Designing a minibinder against a bacterial ryanodine receptor protein

The surface this binder covers is built mainly from helices, with loops along its edges, and mixes nonpolar patches with charged side chains. It belongs to the ryanodine receptor Ryr from Eubacteriales, possibly to just one domain of it. The binder has 71 residues and three helices.

Target sequence: MKYIPRPLDTSTVLLDEELQNSLETVSQNIHEVWSQKRIETGWRYGAVYDGDKKLHPCLAPYDSLSEEEKDLDRATVIQTVKTLLKMGYQIKKEDLK

Starting binder: GSSSASAEVYEAIAAILRNWAALFDVDPETVEEAVREVFRRAPGGEFTSELLLEILLVGKEFRDLRYERAR

Predicted starting complex, target first:
């Protein structure tokens, strides 16, 4: 049987500008957390991916990633948020003191 | 309710990961295992910021599978 993906349609979900701007910071933070976990398990930077040697080309500062890699990170975060909103969840920013 | 709320959280995790799996062409068994792992690590069955962080980390790992397939 061939797998046919059926993602929820998030095309009508709107994100306000403040939330979209915050999601850039989220994308960067996720990259840093992911990097820390990889380093803790013995991974290091390598220009060519090699799972046996634990080399990863994205184990570098977020700002040094290509825009294509950053766009994948952004898409992951944005789609997650849009999916939650489509399911009826709410995202609210509290006033900070 | 706790069991109803937990089922909703599980379904939300699955919906998010399924969306990413389609983007990164991840097989259903890998997706289901990831859903169970994320839910197992979720505190109290509530959708918290810690759970959202775990979900986003899984998305990062799904993205990485393309490197393994590129050989």
């Amino acid at each position: 049987m061939k797998y046919i993906p059926r993602p929820l349609d998030t095309s009508t979900v709107l994100l306000d500008e403040e939330l979209q701007n915050s999601l850039e910071t989220v994308s960067q933070n996720i990259h840093e957390v992911w990097s820390q976990k990889r380093i803790e398990t013995g991974w290091r930077y390598g220009a060519v991916y090699d799972g046996d040697k634990k080399l990863h080309p994205c184990l570098a500062p977020y700002d040094s990633l290509s825009e294509e890699e950053k766009d994948l990170d952004r898409a992951t975060v944005i789609q997650t948020v849009k999916t939650l909103l489509k399911m009826g969840y709410q995202i609210k920013k509290e006033d900070l003191k | 309710g706790s069991s109803s709320a937990s089922a909703e959280v599980y379904e939300a995790i699955a919906a998010i990961l399924r969306n990413w799996a389609a983007l990164f062409d991840v097989d259903p068994e890998t997706v289901e295992e990831a859903v169970r792992e994320v839910f197992r690590r979720a505190p109290g069955g509530e959708f918290t910021s810690e759970l959202l962080l775990e979900i986003l980390l899984v998305g990062k790992e799904f993205r990485d599978l393309r490197y393994e397939r590129a050989r």

Every structure and binding effect here comes from computation, and none has been measured. Each design makes several changes to the binder and is compared with the running best, initially the starting sequence.

Problem: Is the V9L, I16A, A21V and L57F variant a gain or a loss for binding?

Solution: A predicted loss. In the starting binder, Ile16 in helix 1 rests against target Thr80, Thr83 and Leu84, and Leu57 in helix 3 lies across target Val33, Trp34 and Lys37. Val9 and Ala21 only graze the target. Alanine may leave a gap and phenylalanine may crowd its site, but the variant has no reliable modelled placement to confirm either.

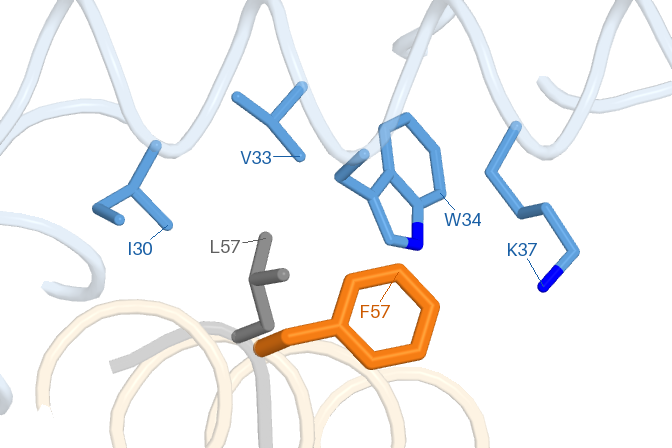
L57F beside target Ile30, Val33, Trp34 and Lys37, with the old side chain in gray, the new one in orange and target residues in blue. Throughout, dashed lines are the polar contacts of just the one model drawn; the text follows the consensus of the predictions, so the two can differ.

Problem: Will A12Q and L56K let the binder engage the target more strongly?

Solution: No, far less strongly, the prediction says. Binder Ala12 sits against target Met87, and Leu56 against target Ile30, Val77 and Thr80. The new complex is too uncertain to read, though putting a charged lysine in that largely nonpolar site is plausibly costly.

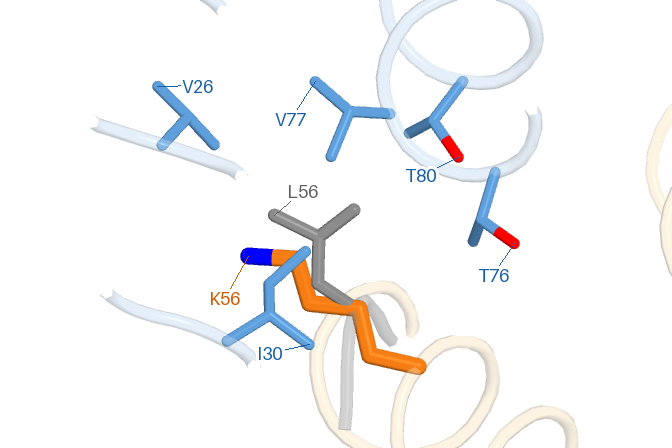
L56K with target Val26, Ile30, Thr76, Val77 and Thr80.

Problem: What do E8R, N19Q, W20F and Y67R do to how well the binder recognises the target?

Solution: Predicted recognition improves. In helix 1, Gln19 hydrogen-bonds to the backbone of target Leu8, where asparagine leaned on target Pro7. Phe20 stays against target Thr76 while giving up tryptophan's hydrogen bonds, and Arg8 brushes target Met87 and Tyr89.

In helix 3, Arg67 keeps tyrosine's contact with target Tyr49 and His56 but loses Pro57 and Cys58. Its positive charge turns a hydrogen bond with target Glu69 into a salt bridge, while binder Arg66 loses its own bridge there. No single change can take the credit, and all four enter the running best.

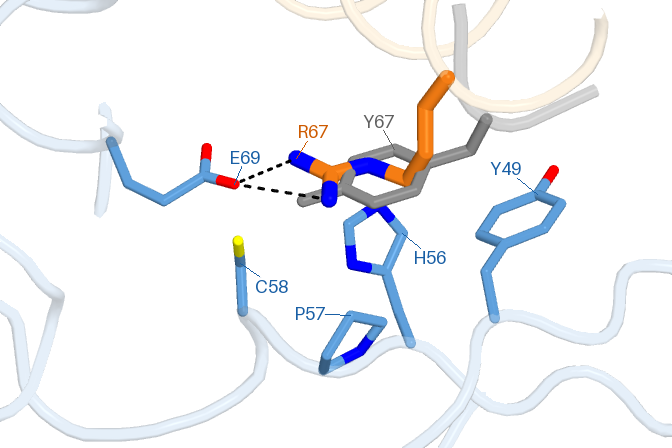
Y67R with target Tyr49, His56, Pro57, Cys58 and Glu69.

Problem: How would you characterise the impact of V9A, E33R, A34S and E46K on the bound state?

Solution: The modelled bound state is essentially unaltered. Binder positions 33 and 34 in helix 2 and 46 in a loop make no lasting target contact before or after, and Ala9 only skims target Tyr89. That distance probably explains the tolerance. The running best stays.

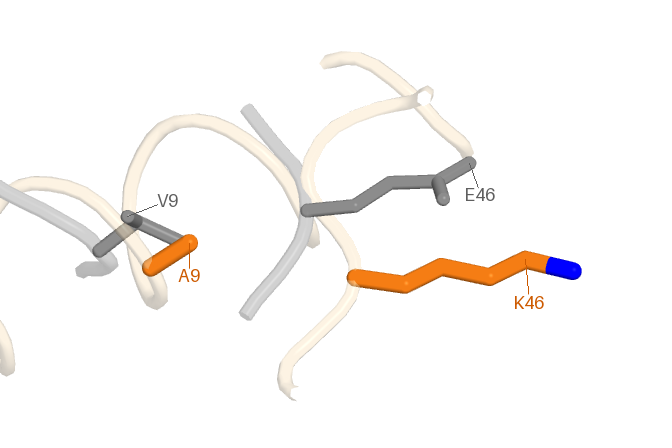
V9A and E46K, with no target residue near enough to draw.

Problem: How do R18Q and Q19P affect this binder compared with the running best?

Solution: It is predicted to underperform by a wide margin. Binder Gln18 gains a hydrogen bond to target Tyr3, but Pro19 trades the bond to the target's Leu8 backbone for contact with Pro7 and Gln79. Binder Leu23 also leaves target Ala75. Proline lacks the backbone hydrogen a helix needs, so it may disturb helix 1.

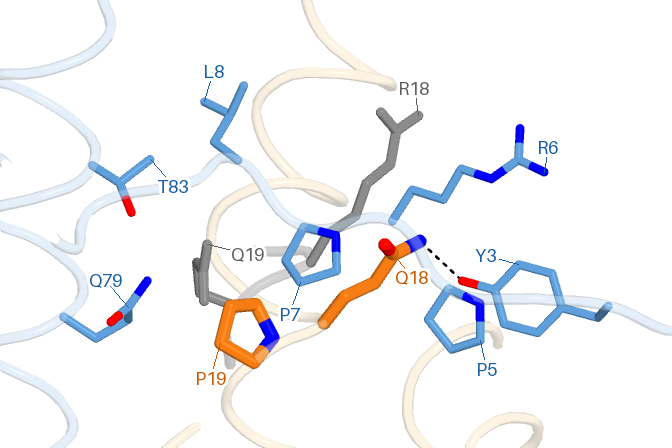
R18Q and Q19P near target Tyr3, Pro7, Leu8 and Gln79.

Problem: Do E11D, F20S and K60Q make this binder stickier to the target?

Solution: No, much less sticky in the model. Binder Lys60, in helix 3, lies along target Ile30 and Trp34, hydrogen-bonds to His31 and forms a salt bridge with Asp73. Glutamine keeps only Trp34 and a hydrogen bond to Asp73. Ser20 hardly reaches target Thr76, while position 11 still just brushes target Met87. Losing both a charge pair and a ring likely hurts.

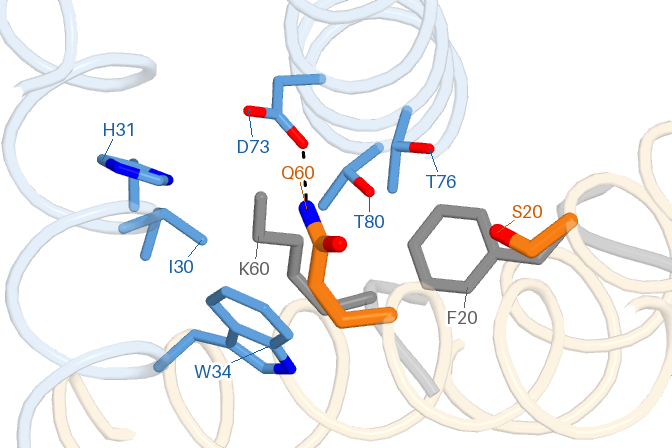
F20S and K60Q with target Ile30, His31, Trp34, Asp73 and Thr76.

Problem: Would you call the S4E, V9L and K60V variant a gain or a loss for binding?

Solution: Seemingly a loss, going by the prediction. Binder positions 4 and 9 stay clear of the target. Val60 still meets target Trp34, but is short and uncharged and drops lysine's other partners, including Asp73. That makes it the likeliest cause.

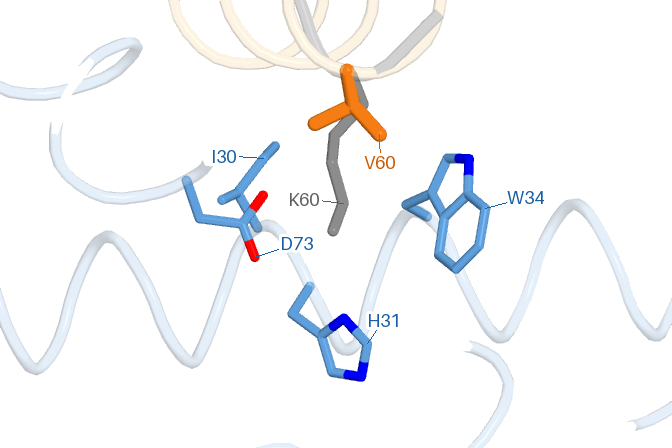
K60V with target Ile30, His31, Trp34 and Asp73.

Problem: Will F20M, L56P and R63K let the binder engage the target more strongly?

Solution: No, it is expected to engage less strongly. Binder Met20 still meets target Thr76, and Lys63 preserves arginine's salt bridges to target Glu69 and Asp73. Pro56, however, keeps only target Ile30, losing Val77 and Thr80, and may strain helix 3. A new bridge from binder Glu54 to target Lys37 does not rescue the design.

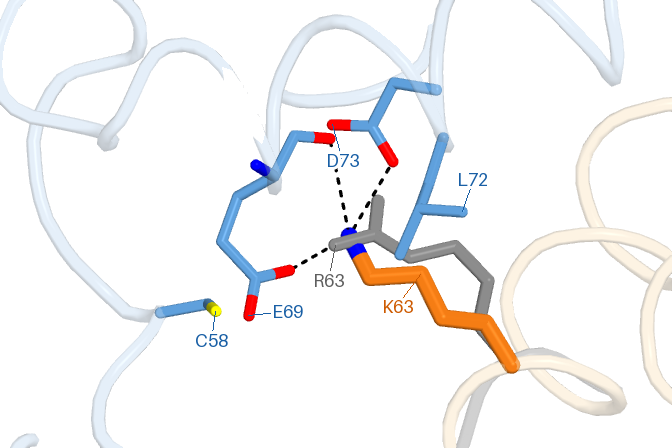
R63K with target Cys58, Glu69, Leu72 and Asp73.

Problem: How do A12L and L56I affect recognition of the target?

Solution: Computed recognition suffers. Binder Leu12 reaches target Tyr89 as well as Met87, but Ile56 loses target Val77. Binder Phe47 also slips off target Leu84, and Lys60 lies less closely against target Asp73. Extra bulk at 12 or branching near the backbone at 56 may shift how the helices sit.

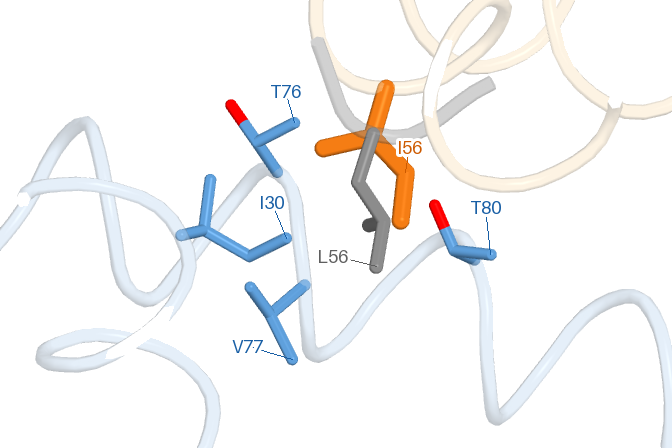
L56I with target Ile30, Thr76, Val77 and Thr80.

Problem: What impact do E11S, L52V, L57D and E68I have on the bound state?

Solution: The predicted bound state is greatly destabilised. Binder Asp57 forms a salt bridge with target Lys37 but abandons leucine's cover of Val33 and Trp34, probably a poor exchange. Ile68 stays against target Tyr49 without glutamate's hydrogen bond. Val52 loses a light touch on target Thr80 and Leu84, and position 11 remains marginal.

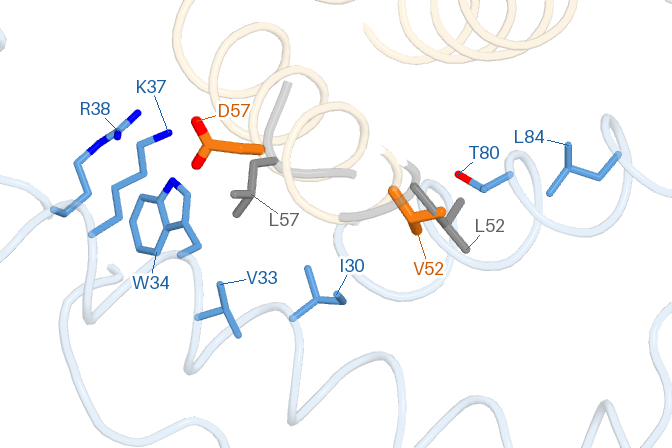
L57D and L52V with target Val33, Trp34, Lys37, Thr80 and Leu84.

Problem: How does a binder with F20L and L52G compare with the running best?

Solution: It probably underperforms, according to the model. Binder Leu20 still meets target Thr76, while Gly52 loses leucine's faint contact with target Thr80 and Leu84. These small differences explain little. Glycine may loosen helix 3, or leucine may cover Thr76 less well than a ring.

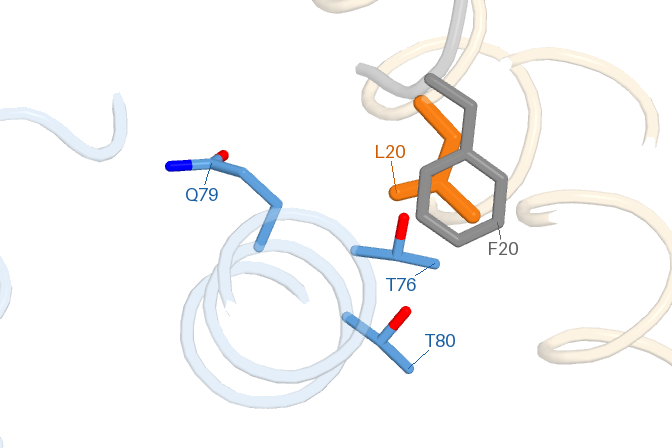
F20L with target Thr76, Gln79 and Thr80.

Problem: Do F47Y and L56V make this binder stickier?

Solution: No, its predicted hold is far weaker. Binder Tyr47, in the loop before helix 3, still meets target Leu84, and Val56 keeps target Ile30, Val77 and Thr80. Binder Lys60 eases away from target Asp73, but the contacts do not account for so large a drop.

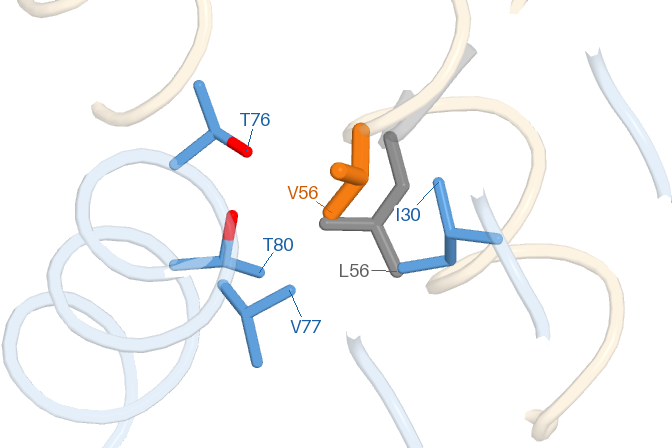
L56V with target Ile30, Thr76, Val77 and Thr80.

Problem: Is the A12K and K60R variant a gain or a loss, in your view?

Solution: A large predicted loss. Binder Lys12 stays against target Met87 and adds a hydrogen bond to Tyr89. Arg60 retains target Trp34 and the Asp73 salt bridge but loses Ile30 and His31. Arginine's broad tip may fit poorly, or position 12 may need to stay small; this pair cannot separate the two.

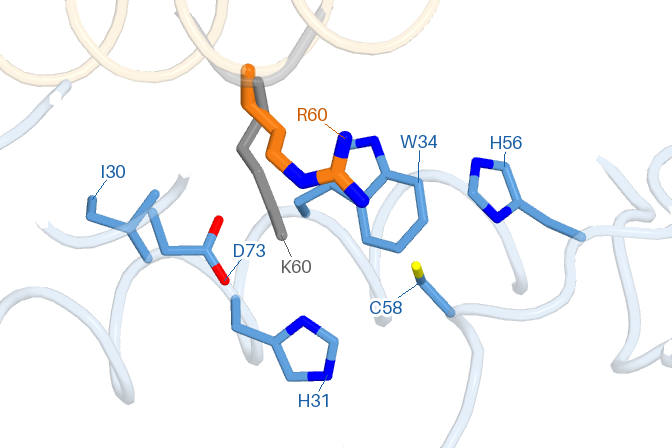
K60R with target Ile30, His31, Trp34 and Asp73.

Problem: Will I16L and E68Q let the binder engage more strongly?

Solution: No, less strongly, as modelled. Binder Leu16 keeps target Thr80, Thr83 and Leu84, and Gln68 keeps the hydrogen bond to target Tyr49. Binder Lys60 again sits less snugly on target Asp73. With the contacts so similar, the cause is unclear, though side-chain shape or the lost charge could matter.

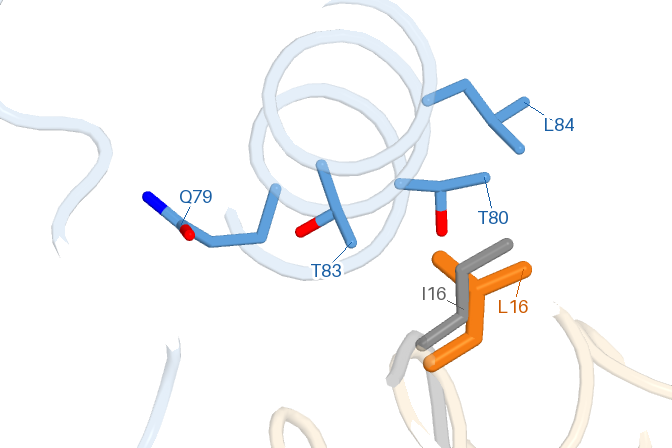
I16L with target Gln79, Thr80, Thr83 and Leu84.

Problem: What is the effect of F47L and L53E on recognition?

Solution: Recognition is predicted to improve. Binder Leu47 settles against target Tyr89, where phenylalanine met Leu84. Glu53, in helix 3, keeps leucine's contact with target Val33. A flexible leucine may suit this nonpolar edge, and glutamate can presumably lay its carbons on Val33 with its charge in water. Both changes join the running best, their separate contributions unknown.

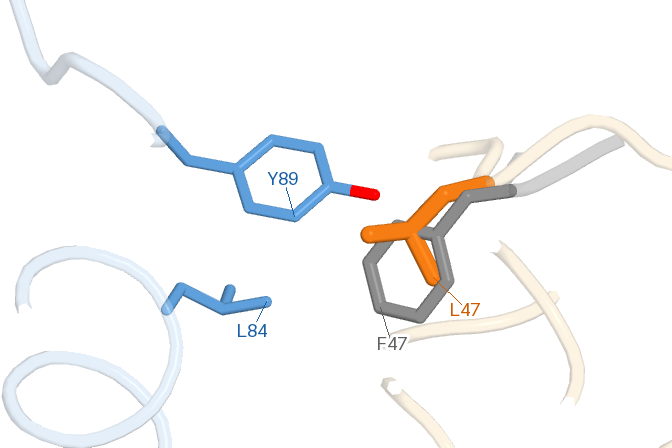
F47L with target Leu84 and Tyr89.

Problem: How do D25N, L52Q, G59H and R67K affect the bound state?

Solution: It is strongly destabilised in the prediction. Beforehand, binder Asp25 is off the interface, Leu52 and Gly59 lightly touch the target, and Arg67 meets target Tyr49 and Glu69. No dependable arrangement emerges for the variant. Histidine might crowd target Thr76 where glycine left room, but that is conjecture.

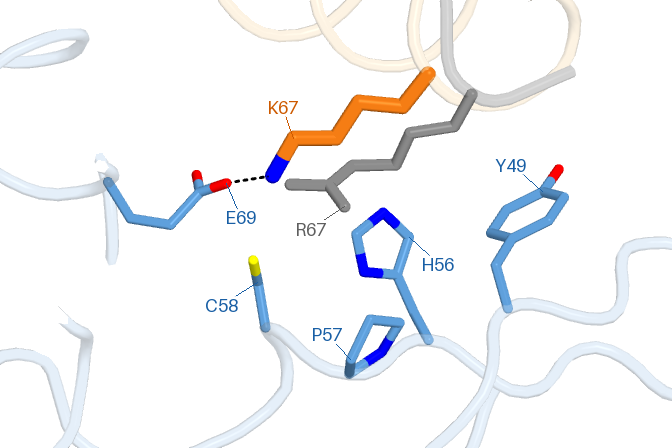
R67K with target Tyr49, His56, Pro57, Cys58 and Glu69.

Problem: How does a binder with E37R, E46K and A70L measure up to the running best?

Solution: It is predicted to outperform it. None of these binder positions, in helix 2, the following loop and helix 3, holds a contact with the target before or after. Elsewhere, binder Leu23 gains target Thr76, while Lys60 loses its bond to target His31 and some contact with Asp73, and binder Glu61 loses a bridge to target Arg38. The contacts do not explain the gain, which may reflect overall charge or helix stability. All three changes are carried forward.

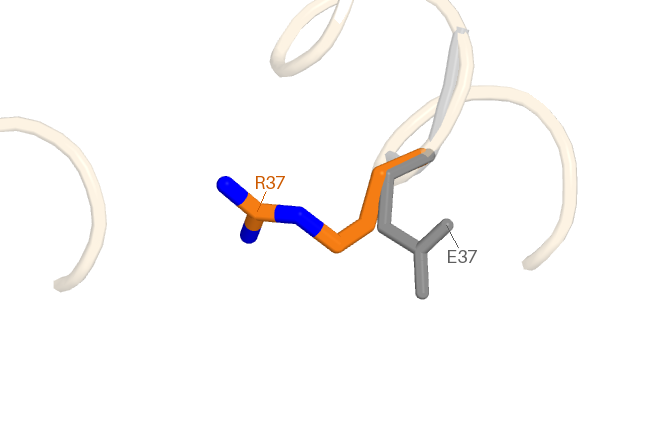
E37R, with no target residue close enough to show.

Problem: Do F20L, L23H and K60I make this binder stickier to the target?

Solution: No, it is expected to be far less sticky. Binder Ile60 touches target Ile30 and Trp34 but cannot pair with Asp73, and binder Arg63 loses its bridge to target Glu69. Leu20 stays on target Thr76, but His23 keeps only target Ala75, and binder Phe24 leaves Thr76 too. Fewer charge pairs and thinner nonpolar cover probably both contribute.

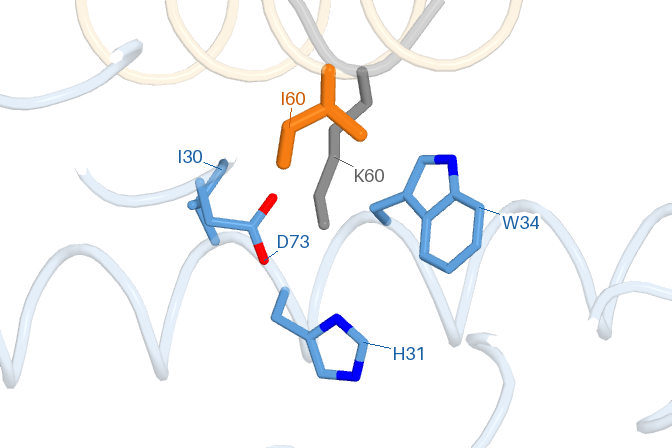
K60I with target Ile30, His31, Trp34 and Asp73.

The best design overall carries E8R, N19Q, W20F, E37R, E46K, F47L, L53E, Y67R and A70L. It is predicted to bind far better than the start, with a confidently modelled interface.

Final binder: GSSSASARVYEAIAAILRQFAALFDVDPETVEEAVRRVFRRAPGGKLTSELLEEILLVGKEFRDLRRERLR

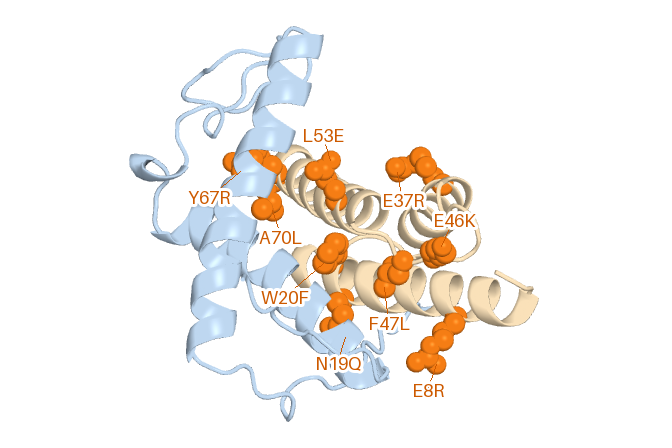
The final complex, with the target in pale blue, the binder in pale orange and side chains that differ from the start as orange spheres.

What does this target want? Since the changes came in groups, the lessons are inferences. The predictions favor a nonpolar centre: binder Ile16 on target Thr80, Thr83 and Leu84; Phe20, Leu23 and Phe24 around target Thr76; Leu56 on target Ile30 and Val77; and Leu57 across target Val33 and Trp34. At the edges they favor a small Ala12 by target Met87, Leu47 by target Leu84 and Tyr89, and Gln19 bonding to the target's Leu8 backbone.

They also favor matched charges along helix 3 and its tail. Binder Lys60, Arg63 and Arg67 meet the acidic patch of target Asp73 and Glu69, binder Asp64 pairs with target Arg38, and binder Arg71 reaches target Asp50 and Asp52.

The changes to avoid, on these predictions, are proline in the contacting helices, charge at binder positions 56 and 57, larger residues at 12, and replacing Leu52, Leu56 or Lys60. Even close relatives of Leu56 and Lys60 appear only in designs with weaker predicted binding.